The surface this binder covers is a patchwork of helices, strands and loops, where aromatic side chains lie among charged ones. It belongs to a THIF-type NAD/FAD binding fold domain-containing protein from Xanthomonas, and the binder is an 86-residue minibinder that meets it mainly with two helices. All structures and changes in binding described here are computed; none has been measured.

Target: MNKLQIPASWLDDPIRTFVYGAGGTGSQVIDQLASLDSCMKQLGHPGFKVTVFDPDRVSRSNIGRQRFTHADVGNYKALVLTHRINAFYGFDWGYRTEKGPTRPGGVDLVISCTDLAMFRAAFSKDNAASTTNALWLDFGNGNAEAQCVLGHLSRKVANRIPNVVDLYPELSQMQRVDAEQPSCSADEALRRQPWPINREIAMKGVGMLWSLLRDGELDYHGVQMRMKPLSLNTMPIDPETWAFYGYAPKRTRRAA

Starting binder: MENNLLTDEEIEEFLQKVFEKRKKKFIDYLKDEPEDIREDSKDSDDGIDFEDIEEIPKEFFEEKLEEFEQKREDRYVMIKIYFNRN

Co-folded model of the target and the binder:
């Protein structure tokens, strides 16, 4: 039975983590990650060393859909969220008011909450030849559907678990660029994306990290959710299942 | 740049073409045996009889193809979320 084993770097040192995106899904993921960090520290683990990347400022259209208040308008999203978390939990999470590097160094975990397919494609391409053992947790959601995928960032990892681009290679093949601008009204934004799904998938994705930390292993590496009909399914760690998605590891490969 | 927002119909046409290519690859995956099993085996270095592999049971093959087709809509729904159109 194939499993994802907890990385050695996660056992006794802070898990060095970059989070990309502090918007709708990102603000939910960041909040859940702070709860996980608190729980792990109470259990005696050194927790996470987090840096949040987002170049955007809070606008009035963000109120109601994202975890921001009217007092936050005009401030950087990454700053608002990390300051609030640091004050509430006594943490020292960092932030950067930029999109962040597509080839991060010195990290154990990367979490992507952007809605840009081109970011994912560039992220996969730029790290494919790296020798890092870092894991990549990606979040995506539509109106009534959401998915998270946990996999290896580099292709040069033994017992590799495919990441979101490996399962959806179309992400690197589409010319389409999501150029949605945050200029739509708050009412229009609410009509376009129901509130519950991004919070639910954030809970599931961070829950995988909890299970990996507590159990030392996972036999699935993704969660798929739909609201109609209501369903929740895992992405099992299974080469035959991966083939349904477009990833077929070589059947003749032996050892790295 | 681009006014490159694809309609849902255009996205589905693209994905359908890609899906057919991947169906072909999945069929090839089902028909192909790993080279290590046929020519070099860690479990039985020379004991594997590959003659039975050429006669893949028809029911097994048909079952796997049905699973592939049943997951087609799920795959389309999930991949669309990365283009943020729904």

Each variant carries substitutions in the binder and is compared with the incumbent, the best design up to that point.

## Position 15

Is predicted binding worse or better with Leu15→Ala?

Result: Neither; it is about the same. This first-helix position has no lasting target contact with either side chain. The binder shifts and sheds some second-helix contacts, apparently at little cost.

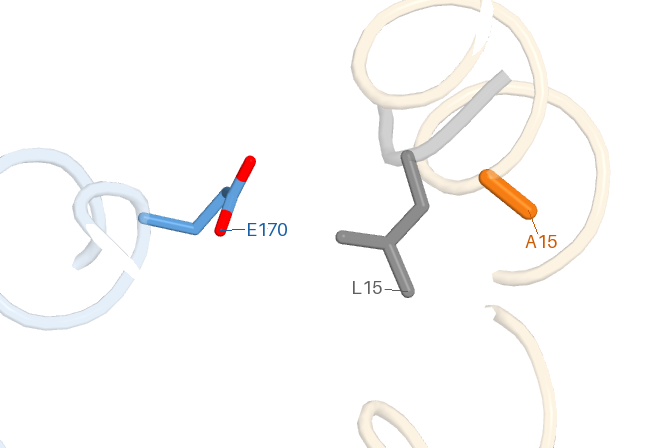
Leu15→Ala near the target's Glu170, with the old side chain gray, the new one orange and target residues blue. Here and below, any dashes link polar atoms that lie close in one sampled model; some don't hold up in repeat predictions, and the text doesn't count them.

## Positions 81 and 84

Is the variant with Ile81→Val and Asn84→Ser expected to bind worse?

Result: No, about equally. At the end of the second helix, the shorter valine keeps the target's Asn141, Gly142 and Glu145 but loses Gly140 and Gln147. Ser84 only grazes the target's Asp178. A smaller branched hydrophobe seems tolerable at 81.

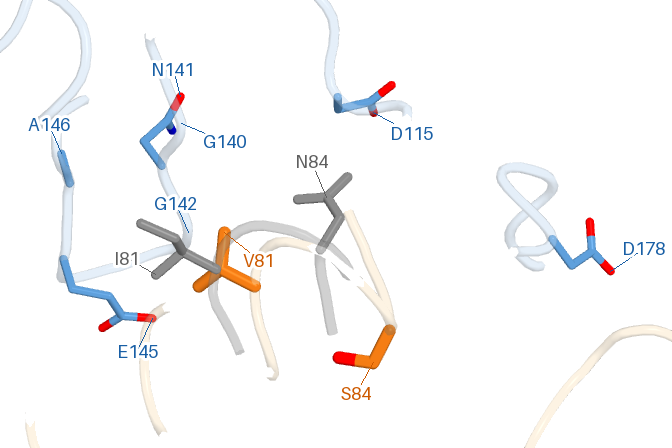
Ile81→Val and Asn84→Ser with the target's Gly140, Asn141, Gly142, Glu145 and Asp178.

## Positions 29, 42 and 79

What is the predicted effect of Tyr29→Arg, Lys42→Arg and Ile79→Val?

Result: Unfavourable; binding suffers, and the binder cannot be placed reliably. Tyr29 had rested against the target's Ala243 and Arg251, and Ile79 against its Tyr168 and Glu170, while Lys42 had no steady partner. An arginine near Arg251 might be repelled, but blame cannot be assigned to one substitution.

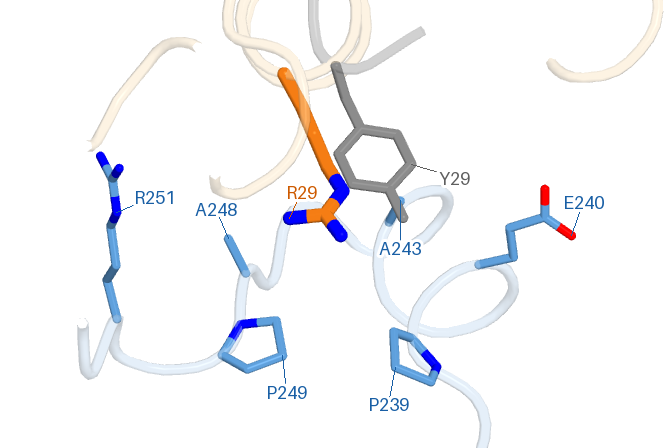
Tyr29→Arg with the target's Glu240, Ala243, Ala248 and Arg251.

## Positions 33, 68 and 78

Does modelled binding get worse or better with Glu33→Ile, Phe68→Glu and Met78→Leu?

Result: Worse, with no dependable binding geometry. Loop residue Glu33 had no regular contact, but Phe68 lay against the target's Phe244, and Met78 reached its Tyr168, Gln224 and neighbouring strand residues. Putting a charge against an aromatic ring could hurt, as could replacing flexible methionine with branched leucine.

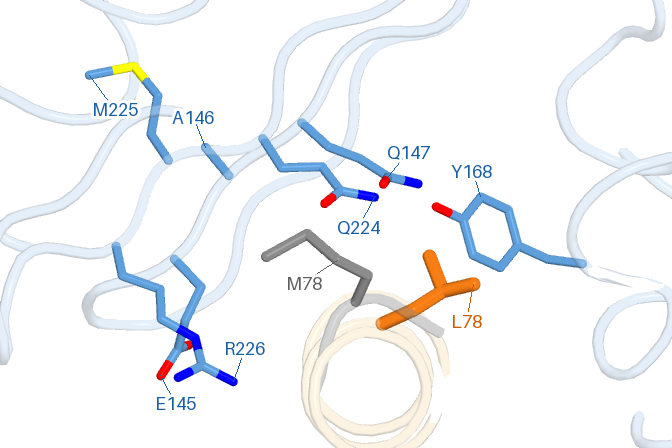
Met78→Leu with the target's Glu145, Gln147, Tyr168, Gln224 and Arg226.

## Position 86

Is the Asn86→Asp variant predicted to bind worse?

Result: No, about equally. The terminal residue goes from brushing the target's Asn143 to hydrogen bonding with it. The binder also moves, taking its Asp32 and Pro34 off the target's Arg251, which may offset the gain.

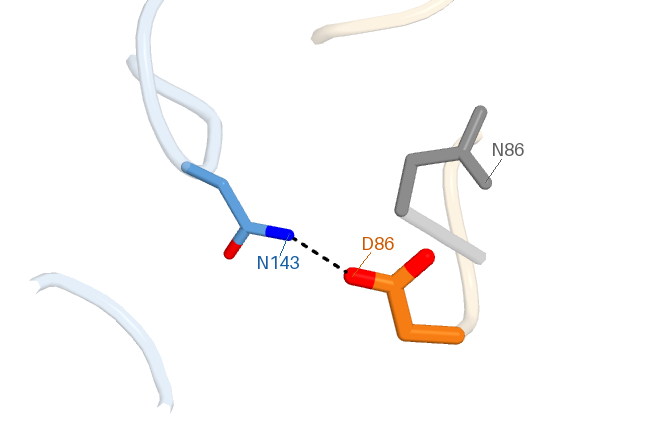
Asn86→Asp beside the target's Asn143, with the old binder overlaid on the new pose.

## Positions 4 and 14

How do Asn4→Leu and Phe14→Trp affect computed binding?

Result: The effect is neutral. Leu4, in the N-terminal loop, settles against the target's Glu180, an unpromising partner for a hydrophobe. Trp14 meets the same target residues as phenylalanine did, Glu170 and Met174, so the larger ring finds nothing new.

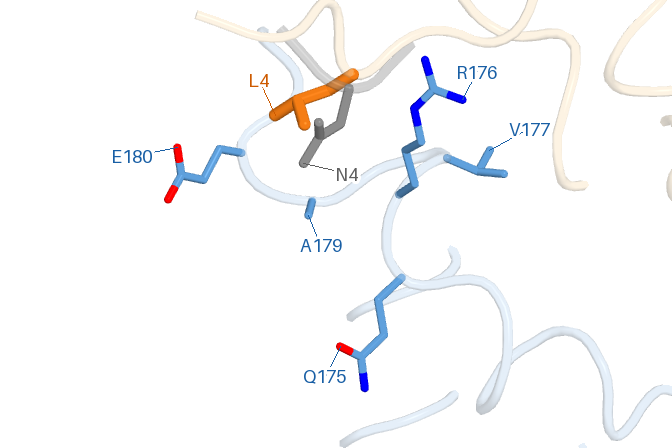
Asn4→Leu with the target's Arg176, Val177 and Glu180.

## Positions 39 and 84

Is predicted binding worse or better with Glu39→Ile and Asn84→Gly?

Result: Better, and this variant becomes the incumbent. Neither loop position holds the target before or after, so the benefit is presumably indirect. The binder repositions: its Glu73 takes over from Asp74 in a salt bridge to the target's Arg226, and Asp74 now hydrogen bonds to the target's Tyr245. Either substitution could be responsible.

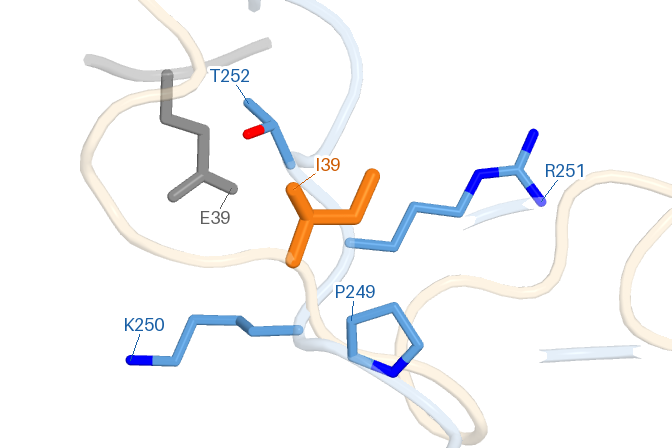
Glu39→Ile near the target's Pro249 to Thr252, with the old binder overlaid on the new pose.

## Position 1

Is the Met1→Ile variant expected to bind worse?

Result: No, better, and Ile1 is carried forward. Neither residue makes a persistent contact. Elsewhere, the binder's Tyr29 trades the target's Glu240 for Ala248, but the contacts do not really explain the gain.

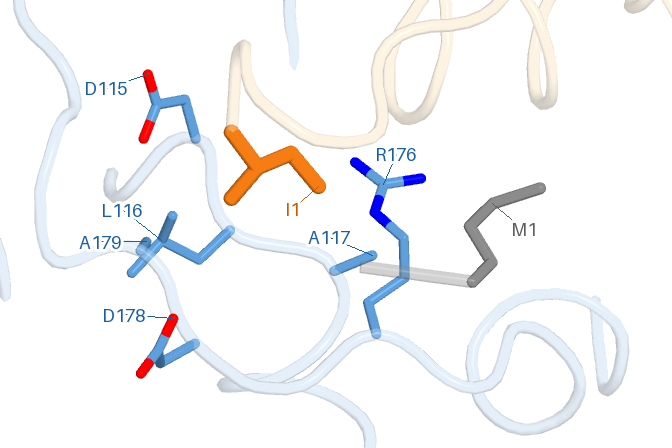
Met1→Ile near the target's Ala117, Arg176 and Asp178, with the old binder overlaid on the new pose.

## Positions 21, 81 and 83

What do Lys21→Tyr, Ile81→His and Phe83→Asp do to predicted binding?

Result: Binding suffers. Tyr21 finds the target's Pro169, but His81 lets go of the patch around Gly140 and Gln147. Asp83 gives up the target's Ala117, Leu171, Met174 and Arg176 and merely skims its Asp115, a like charge. The binder shifts, and its Asp74 loses hydrogen bonds. Making this hydrophobic helix end polar is the likely cause, though no substitution is isolated.

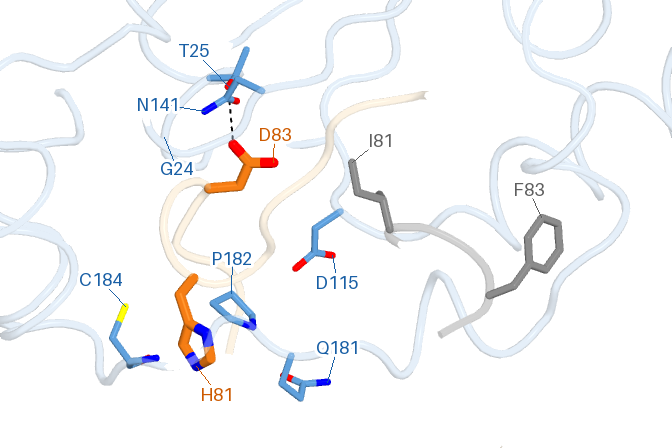
Ile81→His and Phe83→Asp with the target's Asp115 and Asn141, the old binder overlaid on the new pose.

## Position 2

Does computed binding get worse or better with Glu2→Ile?

Result: Better, giving a new incumbent. Glutamate had no stable partner, whereas Ile2 lies against the target's Met174 and forms backbone-to-backbone hydrogen bonds with its Gln173 and Gln175. Isoleucine favours an extended backbone and suits a methionine neighbour, which plausibly helps fasten the binder's tail to this loop.

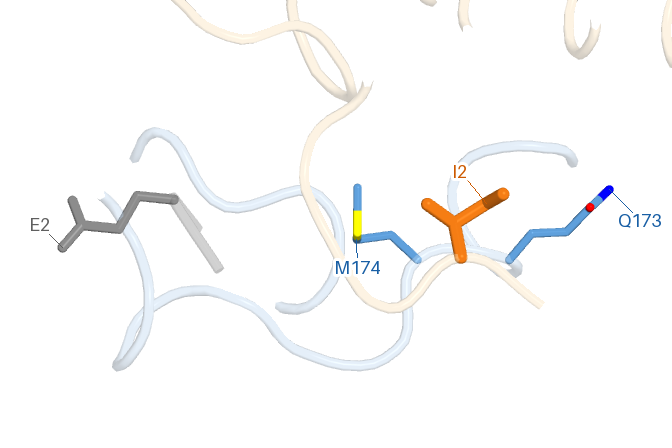
Glu2→Ile with the target's Gln173 and Met174, the old binder overlaid on the new pose.

## Position 29

Is the Tyr29→Trp variant predicted to bind worse?

Result: Yes, worse. Tryptophan keeps tyrosine's contacts with the target's Ala243 and Ala248, adds Glu240 and Arg251, and hydrogen bonds to the backbone of Pro249. The contacts do not account for the loss: touching more of the target is no guarantee of a better design.

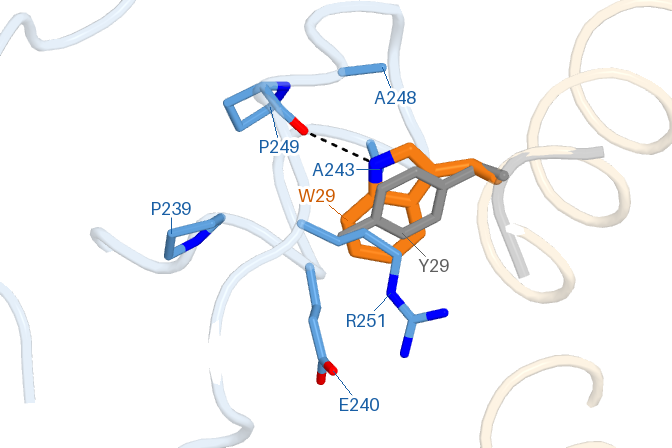
Tyr29→Trp with the target's Glu240, Ala243, Ala248, Pro249 and Arg251.

## Position 74

What is the modelled effect of Asp74→Phe?

Result: Strongly unfavourable. In the second helix, Asp74 hydrogen bonded to the target's Tyr245 and had a backbone hydrogen bond with its Gln224. Phenylalanine loses these and lies among the target's polar Glu145, Gln147, Gln224 and Arg226 as the binder shifts. A bulky ring that cannot accept aspartate's hydrogen bonds seems ill suited here.

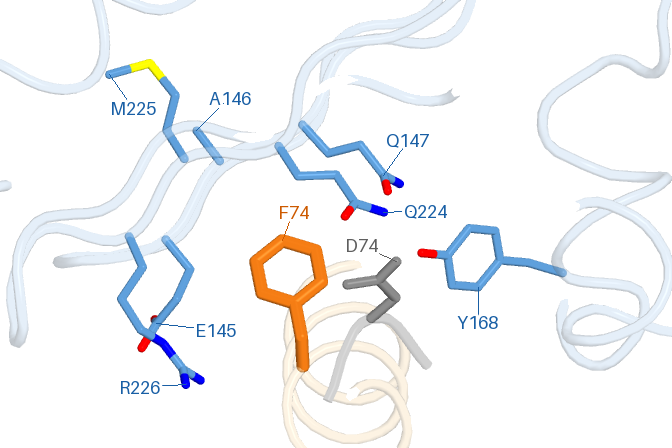
Asp74→Phe with the target's Glu145, Gln147, Gln224 and Arg226.

## Positions 4, 71 and 82

Is predicted binding worse or better with Asn4→Asp, Lys71→Ser and Tyr82→Phe?

Result: Better, and all three enter the incumbent. Asp4 lightly touches the target's Arg176, an opposite charge. Ser71 keeps lysine's contacts with the target's Phe244 and Tyr245. Phe82 forfeits tyrosine's hydrogen bond to the target's Asp138, but retains Arg120, Gly140 and Leu171 and adds Ala117. The hydroxyl appears dispensable, though credit cannot be divided.

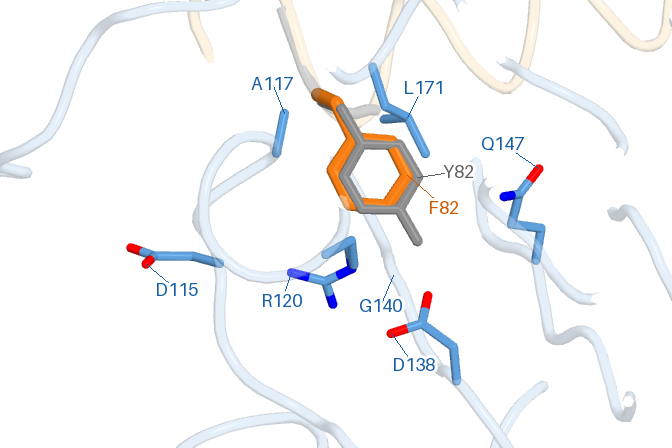
Tyr82→Phe with the target's Ala117, Arg120, Asp138, Gly140 and Leu171.

## Positions 3 and 29

Is the variant with Asn3→Val and Tyr29→Trp expected to bind worse?

Result: Yes, worse. Position 3 stays at the fringe of the interface. Trp29 again reaches the target's Glu240 and Pro249, but loses Ala248 and the backbone hydrogen bond to Arg251. Since tryptophan also did worse alone, it is the likelier cause.

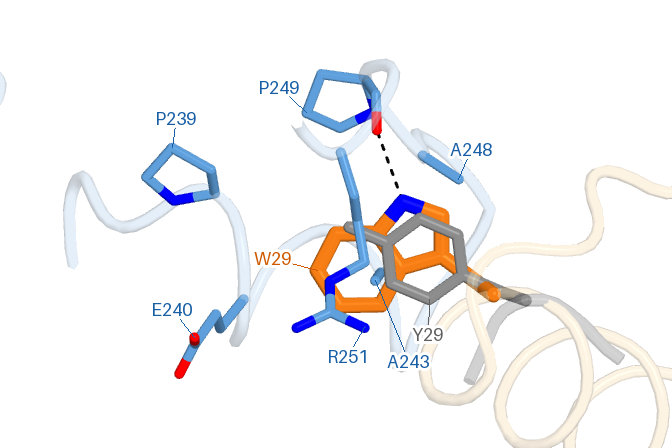
Tyr29→Trp with the target's Glu240, Ala243, Pro249 and Arg251.

## Position 74 again

How does Asp74→Phe affect predicted binding in the present incumbent?

Result: Binding suffers badly. Aspartate was still hydrogen bonded to the target's Gln224 and Tyr245, and with phenylalanine no credible placement emerges. The repeat strengthens the inference that this position needs a small polar residue.

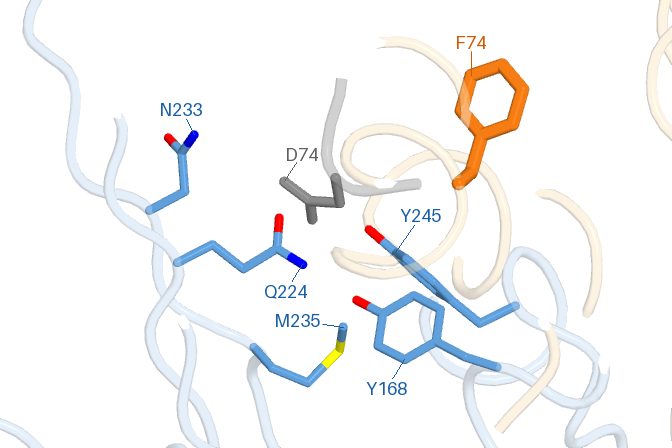
Asp74→Phe with the target's Tyr168, Gln224 and Tyr245, the variant overlaid on the earlier design's pose.

## Position 8

Is computed binding worse or better with Asp8→Glu?

Result: Neither; it is essentially unchanged, and the incumbent stays. The substitution preserves the charge at a first-helix position that makes no sustained target contact either way.

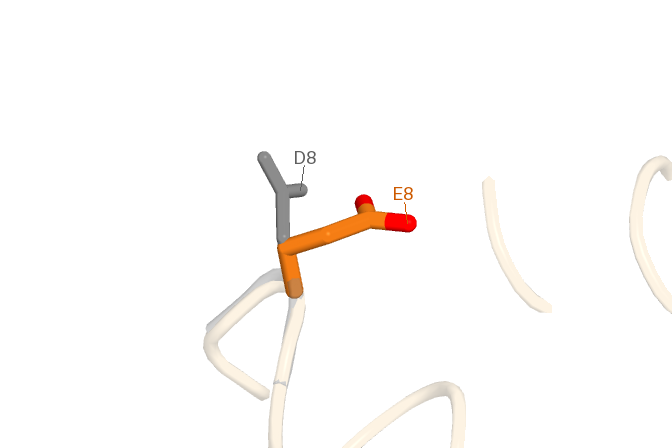
Asp8→Glu, with no target residue near enough to draw.

## What the target wants

The best design carries Met1→Ile, Glu2→Ile, Asn4→Asp, Glu39→Ile, Lys71→Ser, Tyr82→Phe and Asn84→Gly. It is predicted to bind far better than the starting design, with a confidently modelled interface.

Final binder: IINDLLTDEEIEEFLQKVFEKRKKKFIDYLKDEPEDIRIDSKDSDDGIDFEDIEEIPKEFFEEKLEEFEQSREDRYVMIKIFFGRN

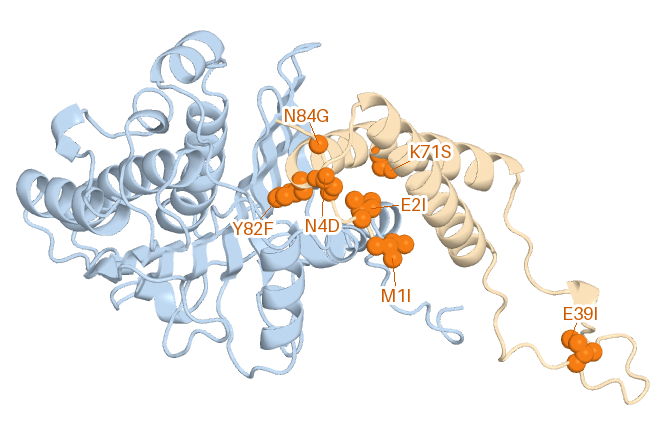
The final complex, target pale blue and binder pale orange, with side chains that differ from the start as orange spheres.

The predictions favor a binder with hydrophobic residues at both ends. Ile2 lies beside the target's Met174, while Met78, Ile81, Phe82 and Phe83 cover the region around the target's Gly140, Tyr168 and Leu171. Valine also seems acceptable at 81. The binder's aromatic Phe26, Tyr29 and Phe68 cover the target's Ala243 and Phe244.

Polar contacts complete the interface. The binder's Asp74 hydrogen bonds with the target's Gln224 and Tyr245. Salt bridges, not tested individually, join binder Arg22 and Arg75 to target Glu170, binder Lys64 to target Glu240, and binder Glu73 to target Arg226.

The predictions argue most clearly against phenylalanine at binder position 74 and tryptophan at 29. More tentatively, because these changes came in combinations, they favor keeping charged or polar side chains out of positions 29, 68, 81 and 83, apart from the tyrosine already at 29.